# Side-chain choices in a minibinder for a glutathione S-transferase domain

The starting design is an 85-residue, three-helix minibinder set against the C-terminal domain of glutathione S-transferase A from Pleuronectes platessa.

Target sequence: CPAEQAMMYQRMFEGLTLAQKMADVIYYSWKVPEAERHDSAVKRNKENLSTELKLWEEYLQKTSGSFVAGKSFSLADVSVFPGVAYLFRFGLTEERYPQLTAYYNSLKERPSIKASWPPTWLESPQ

Starting design: MSEEFEKEKEEFKAWLRKIVKNVAKEANEEQGGLLSDKDVNDLAMFIILLLMIYMLGDEEAAEEYEKNRDRHDKAMEKVKEKGKR

The predicted pose of the binder on its target:
């Protein structure tokens, strides 16, 4: 499907933006020396992530909640899922993003993903 | 950079290598198996490198991506072409 193929390509690169915004929140205290840290930067990073996550909620609603680029599992999901899994590992989204939560829970049970899951993550997939 | 960050970074990179390769093959099979094994592997490598760049700011991954840019672009063109039919 040409429309789904074009969406796949677009979502692949948009997934990298999600990953970067998540890393800005998760890794802030590890990347920024204490003397250079500011509460306003933490707040801005969290707001940027929240805005991005709302967009991904909308994307998943438009695809009938199945996959990020359409009705079929695609390379877009391959690009997006690692960042989504990290969001839940660090407890950032669960109660505020029902579409991302359903997406995560569905994909983590796919055989290819389940087989690759780190053993330590099986106990706390938030 | 803290020791905790370096440990998390290496764990993430190891996980990416395992999950992206498996998942890319599955995605190609679900799309009808239109890409060769070589093209699927090339795209999986591109995704791994891009995630390392965007998640971790990994300079080695950025250098590797640039050295292989022509291969990456050609593999992406094949994905676009297969989607046209």
């Amino acid at each position: 499907c040409p429309a789904e193929q074009a969406m796949m390509y677009q979502r692949m690169f948009e997934g990298l933006t999600l990953a970067q915004k998540m890393a800005d929140v998760i890794y802030y205290s590890w990347k920024v020396p204490e003397a250079e840290r500011h509460d306003s930067a933490v707040k801005r990073n969290k707001e940027n992530l929240s805005t991005e996550l709302k967009l991904w909620e909308e994307y998943l609603q438009k695809t009938s909640g199945s996959f990020v680029a359409g009705k079929s599992f695609s390379l877009a999901d391959v690009s997006v899922f690692p960042g989504v899994a990290y969001l839940f590992r660090f407890g950032l989204t669960e109660e505020r993003y029902p579409q991302l939560t359903a997406y995560y829970n569905s994909l983590k049970e796919r055989p290819s993903i389940k087989a690759s899951w780190p053993p330590t993550w099986l106990e706390s997939p938030q | 950079m803290s020791e905790e960050f370096e440990k998390e970074k290496e764990e993430f990179k190891a996980w990416l290598r395992k999950i992206v390769k498996n998942v890319a093959k599955e995605a190609n099979e679900e799309q009808g198996g239109l890409l060769s094994d070589k093209d699927v592997n090339d795209l999986a490598m591109f995704i791994i490198l891009l995630l390392m760049i965007y998640m971790l700011g990994d300079e080695e991954a950025a250098e590797e991506y640039e050295k292989n840019r022509d291969r990456h672009d050609k593999a992406m063109e094949k994905v676009k072409e297969k989607g046209k039919r």

Binder helix 1 runs from target Trp30, past target Pro82 and Tyr86, to target Phe73 and Arg110. Helix 2 crosses target Leu16, and helix 3 reaches target Tyr9.

All structures and outcomes here are computed predictions about the interface, not measurements. Each variant is compared with the parent sequence, the best design so far. Residues belong to the binder unless marked as the target's.

## Variant 1

Q: What does L50Y+K80L do?

A: It is predicted to be neutral. Tyr50 rests against target Leu16 as leucine does, while Leu80 gives up lysine's contact with target Tyr9 at no evident net cost. The parent sequence stays.

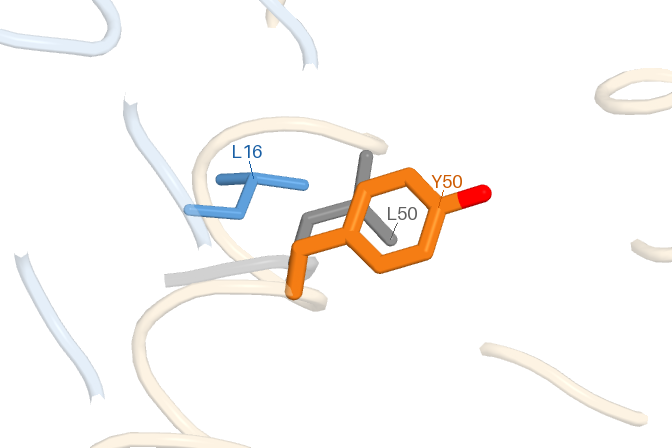
L50Y beside target Leu16, with the old side chain gray, the new one orange and the target's residues blue. Only one of the repeated predictions is pictured each time, with dashes for its possible hydrogen bonds; a bond that most other predictions lack is treated as absent in the text.

## Variant 2

Q: How does F12L+W15Y fare?

A: Computed binding holds level, so neither substitution is kept. The smaller Tyr15 loses target Ala85 and Trp117 but retains target Pro82 and Tyr86. Leu12 adds target Tyr27, which, with small gains elsewhere, may compensate.

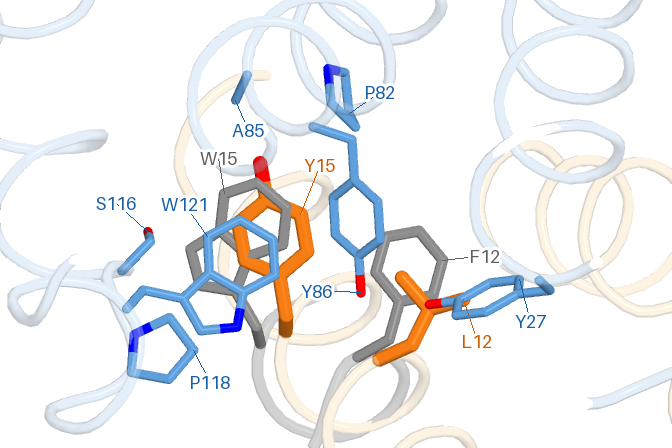
F12L+W15Y among target Tyr27, Pro82, Tyr86 and Trp121.

## Variant 3

Q: What follows from L51I, in helix 2?

A: The prediction is neutral, and Leu51 stays. Isoleucine branches closer to the backbone and only grazes target Leu16 and Ser79, whereas leucine sits against target Leu16 and Pro82. The looser fit appears tolerated.

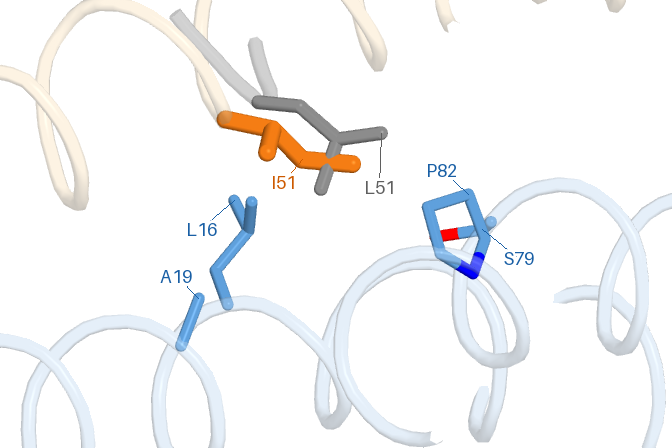
L51I near target Leu16, Ser79 and Pro82.

## Variant 4

Q: What happens when E8D+E30D shortens two acidic side chains?

A: Computed binding is essentially unchanged. Asp8 keeps target Trp30 but loses target Tyr27 and the hydrogen bond to target Tyr86. Asp30 leaves target Phe73 yet preserves the salt bridge to target Arg110. Both glutamates stay.

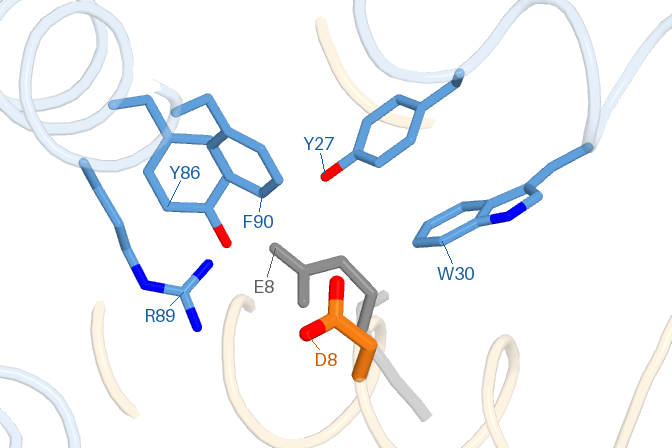
E8D near target Tyr27, Trp30 and Tyr86.

## Variant 5

Q: What is the effect of K18L+A27N, in helix 1?

A: The pair is computed to be favorable and enters the parent sequence. Both positions keep their partners: target Ser116 for Leu18, and target Phe73 and Ser74 for Asn27. The benefit may be indirect, since Glu11 gains a salt bridge to target Arg89 and Glu26 a hydrogen bond to the backbone of target Ser112.

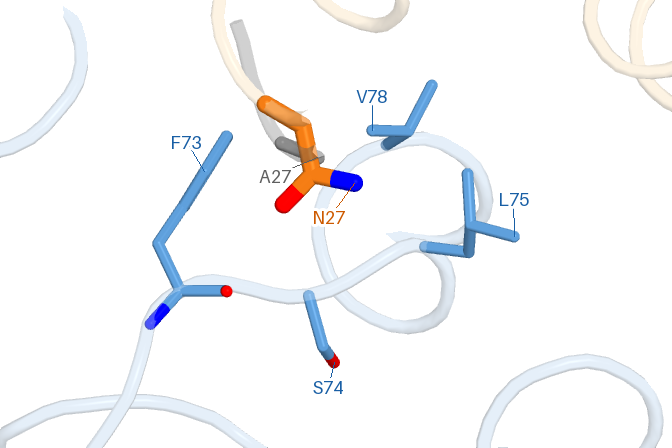
A27N beside target Phe73 and Ser74.

## Variant 6

Q: How does E8I+F12Y+W15Y compare?

A: Computed binding goes down, and the set is dropped. Nonpolar Ile8 meets target Phe90 but cannot reproduce glutamate's hydrogen bond to target Tyr86 or its salt bridge to target Arg89. Tyr12 stays on target Tyr86, while Tyr15 loses target Pro82, Ala85 and Tyr86. The individual costs cannot be separated.

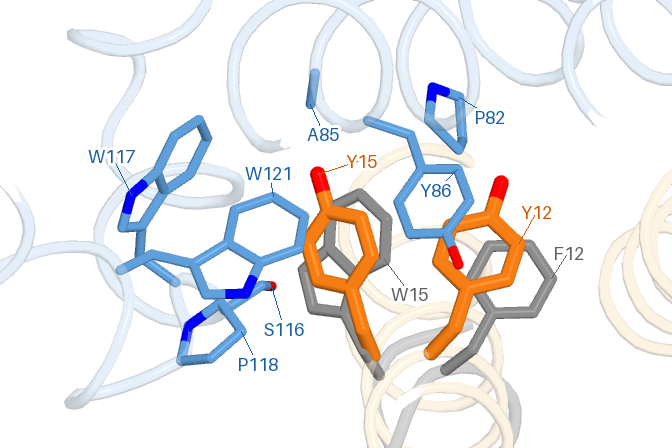
F12Y+W15Y among target Pro82, Ala85, Tyr86 and Trp121.

## Variant 7

Q: What does W15Y+A75I do?

A: It is predicted to be deleterious and is not kept. Of tryptophan's broad hydrophobic patch, Tyr15 retains only target Pro118. Position 75 in helix 3 has no lasting target contact either way, so position 15 is the likelier cause.

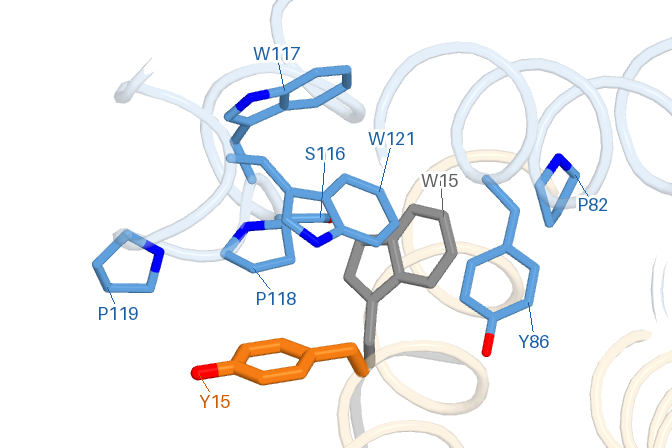
W15Y near target Pro82, Tyr86 and Pro118.

## Variant 8

Q: What comes of M55F+K80L?

A: Computed binding stays about the same, as the extra contacts bring no clear benefit. Phe55 keeps methionine's partners, target Ala19 and Tyr86, and adds target Met22, Ala23 and Tyr27. Leu80 leaves target Tyr9 and merely brushes target Gln5 and Met8. The parent sequence stands.

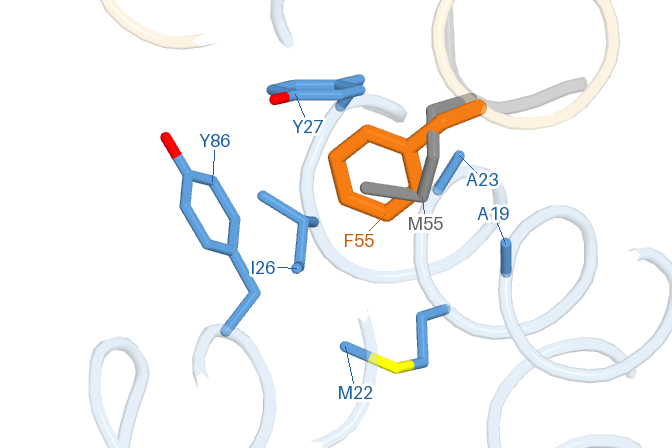
M55F among target Ala19, Met22, Ala23, Tyr27 and Tyr86.

## Variant 9

Q: How does F46V+L51I fare?

A: This helix 2 pair is predicted to be neutral and is set aside. Val46 no longer reaches target Phe13, and Ile51 only skims target Pro82. Close packing at these positions seems dispensable.

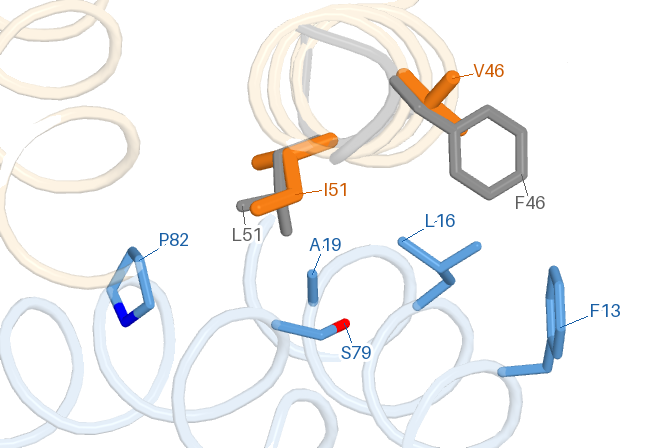
F46V+L51I near target Phe13, Leu16 and Pro82.

## Variant 10

Q: What follows from E8D+E26L?

A: The pair is computed to be unfavorable and is discarded. Asp8 leaves target Trp30 but keeps its polar links to target Tyr86 and Arg89. Leu26 forfeits the salt bridge to target Arg110 and the hydrogen bonds to target Ser112. Since variant 4 tolerates Asp8, losing Glu26 probably matters more.

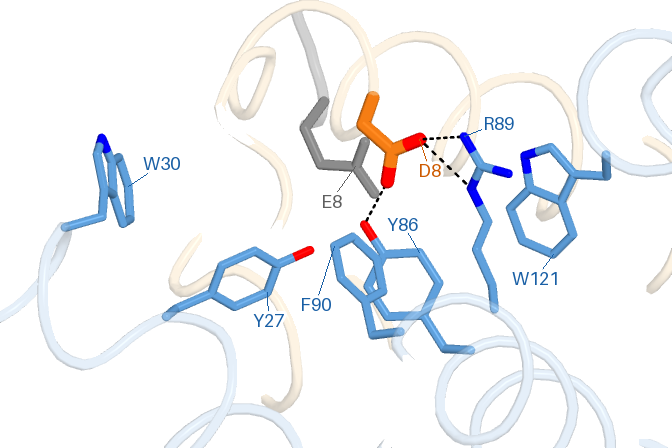
E8D near target Trp30, Tyr86 and Arg89.

## Variant 11

Q: What is the effect of S2T+K80L?

A: Computed binding hardly moves, so neither is carried forward. Position 2 remains off the interface. Leu80 lies against target Gln5 and Tyr9, but backbone hydrogen bonds to those residues from Val79 and Met76 disappear.

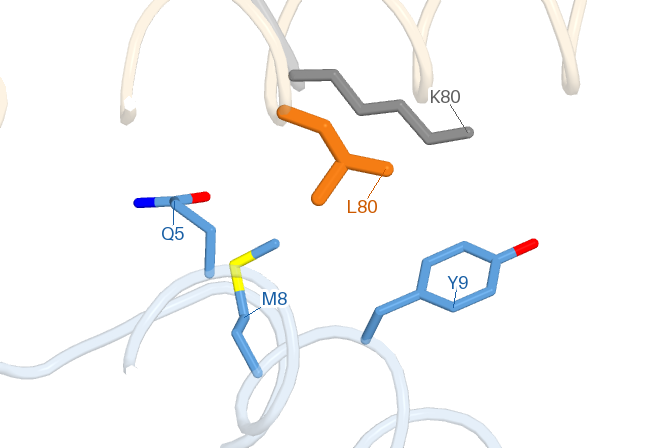
K80L beside target Gln5, Met8 and Tyr9.

## Variant 12

Q: What does W15Y do alone?

A: It is predicted to be deleterious, and Trp15 stays. Tyrosine touches target Pro82, Ser116 and Pro118 but loses target Ala85, Tyr86 and Trp121. The larger indole probably spans this patch better. In the neutral variant 2, with different neighbors, Tyr15 still reaches target Tyr86.

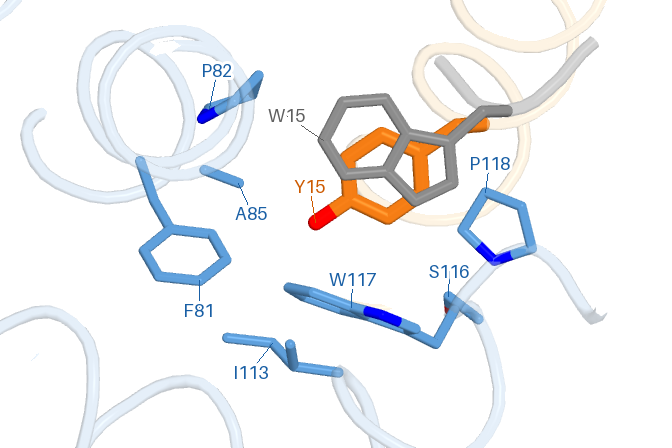
W15Y among target Pro82, Ala85, Ser116 and Pro118.

## Variant 13

Q: How does F12W+M55Y compare?

A: Computed binding goes down, and the parent sequence stands. Trp12 still meets target Tyr86, while Tyr55 trades that residue for target Met22 and Gly83. Trp15 also loses target Tyr86, suggesting that the bulkier pair disturbs packing around this ring.

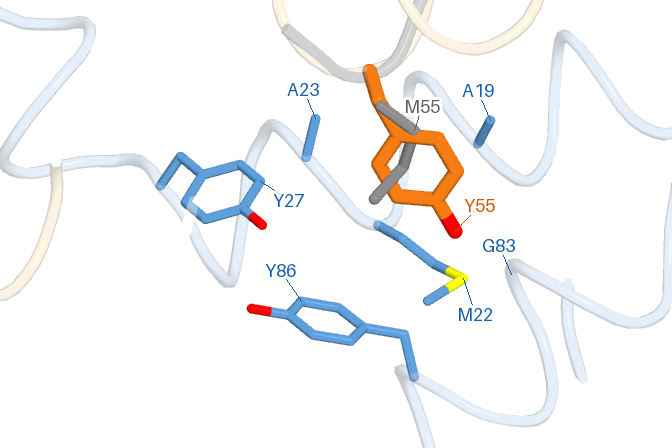
M55Y near target Ala19, Met22, Gly83 and Tyr86.

## Variant 14

Q: What comes of V23M, in helix 1?

A: Computed binding goes up by a large margin, and Met23 joins the parent sequence. It keeps valine's contacts with target Phe73, Val78 and Ile113 and also reaches target Phe81. The longer, flexible side chain probably fills this hydrophobic pocket more completely. Elsewhere, Arg85 gains a backbone hydrogen bond with target Leu75.

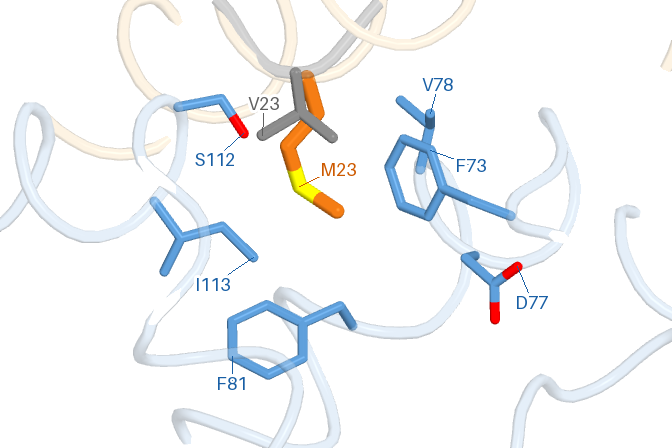
V23M among target Phe73, Val78, Phe81 and Ile113.

## Variant 15

Q: What does L18N+M76V do?

A: It is computed to be unfavorable and is dropped. Asn18 makes only glancing contact with target Ser116, where leucine sits closely. The shorter Val76 loses target Met12 and a backbone hydrogen bond to target Tyr9. Either substitution could be responsible.

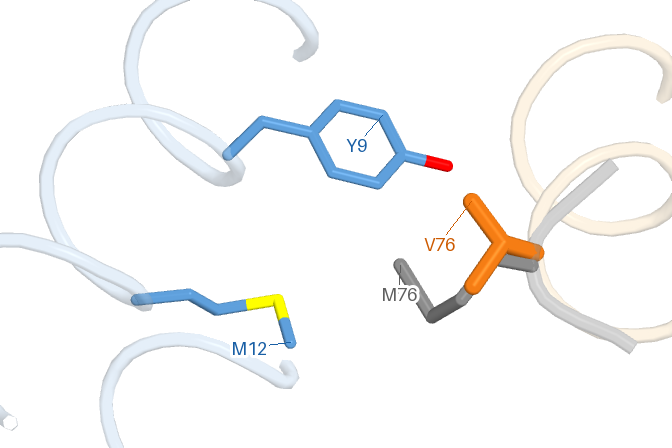
M76V beside target Tyr9 and Met12.

## Variant 16

Q: How does L18K+K84F fare?

A: The pair is predicted to be beneficial and is carried forward. The restored Lys18 keeps target Ser116 and hydrogen-bonds to the backbone of target Ala115. In the terminal loop, Phe84 retains a backbone hydrogen bond to target Gln5 and lays its ring against hydrophobic target Leu75. Both may contribute.

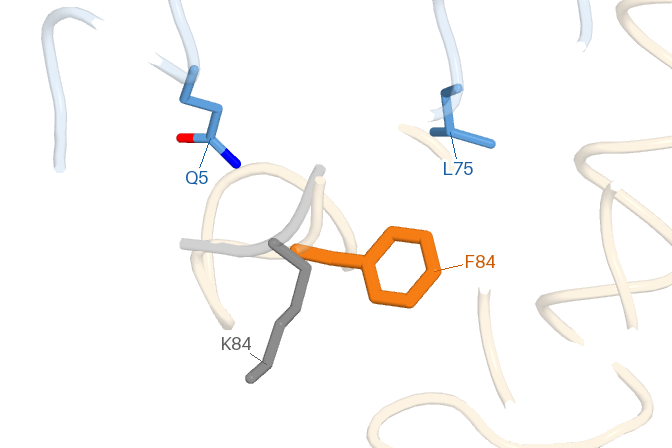
K84F beside target Gln5 and Leu75.

## Variant 17

Q: What follows from F12A+I19L+A24I?

A: Computed binding goes up, and all three are kept. Ala12 nearly lets go of target Tyr86, and Leu19 loses target Pro82 while keeping target Phe81, Ile113 and Ser116. Ile24 covers target Leu75 and Val78, where alanine offers little. That added hydrophobic packing is a plausible cause, though no variant isolates it.

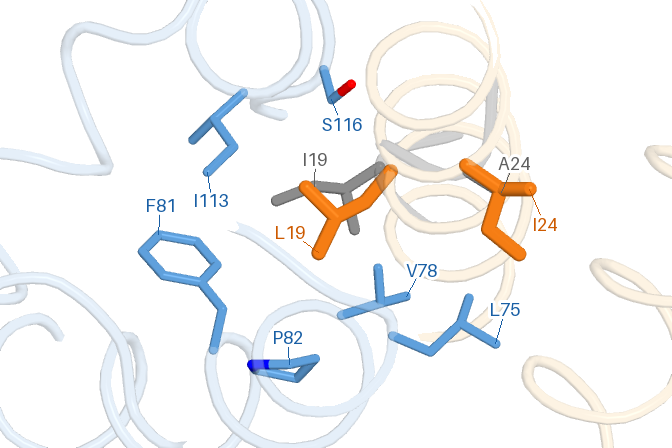
I19L+A24I near target Leu75, Val78, Phe81 and Ile113.

## What this target wants

The best design overall carries F12A+I19L+V23M+A24I+A27N+K84F. Its computed binding is far above that of the start, and its interface is predicted with confidence.

Final design: MSEEFEKEKEEAKAWLRKLVKNMIKENNEEQGGLLSDKDVNDLAMFIILLLMIYMLGDEEAAEEYEKNRDRHDKAMEKVKEKGFR

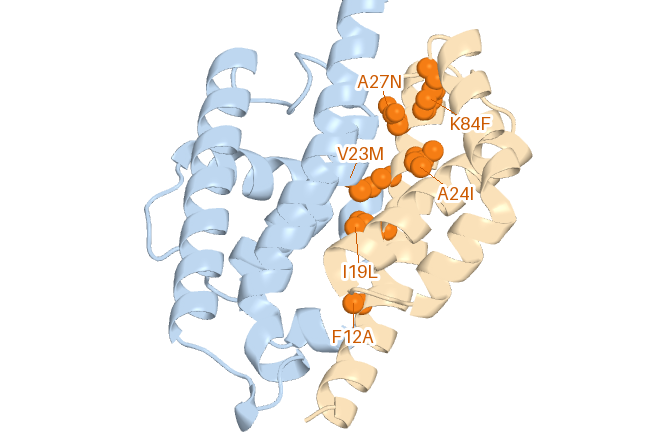
The final complex, with the target pale blue, the binder pale orange and side chains that differ from the start as orange spheres.

The predictions favor an interface carried by helix 1. The clearest preferences are methionine at 23, reaching target Phe81, and tryptophan at 15, spanning target Pro82, Tyr86 and Trp121. Hydrophobic cover for target Leu75 from Ile24 and Phe84 is supported only in combinations, as are Ala12, Leu19 and Asn27.

Around this core, the models favor an acid at 8 facing target Tyr86 and Arg89, glutamate at 26 facing target Arg110 and Ser112, and possibly long side chains at 18 and 76. Positions 46, 50, 51 and 80 tolerate the substitutions tried. The predictions argue against tyrosine at 15, against combinations that make 8 or 26 nonpolar, and against enlarging 12 and 55 together around target Tyr86.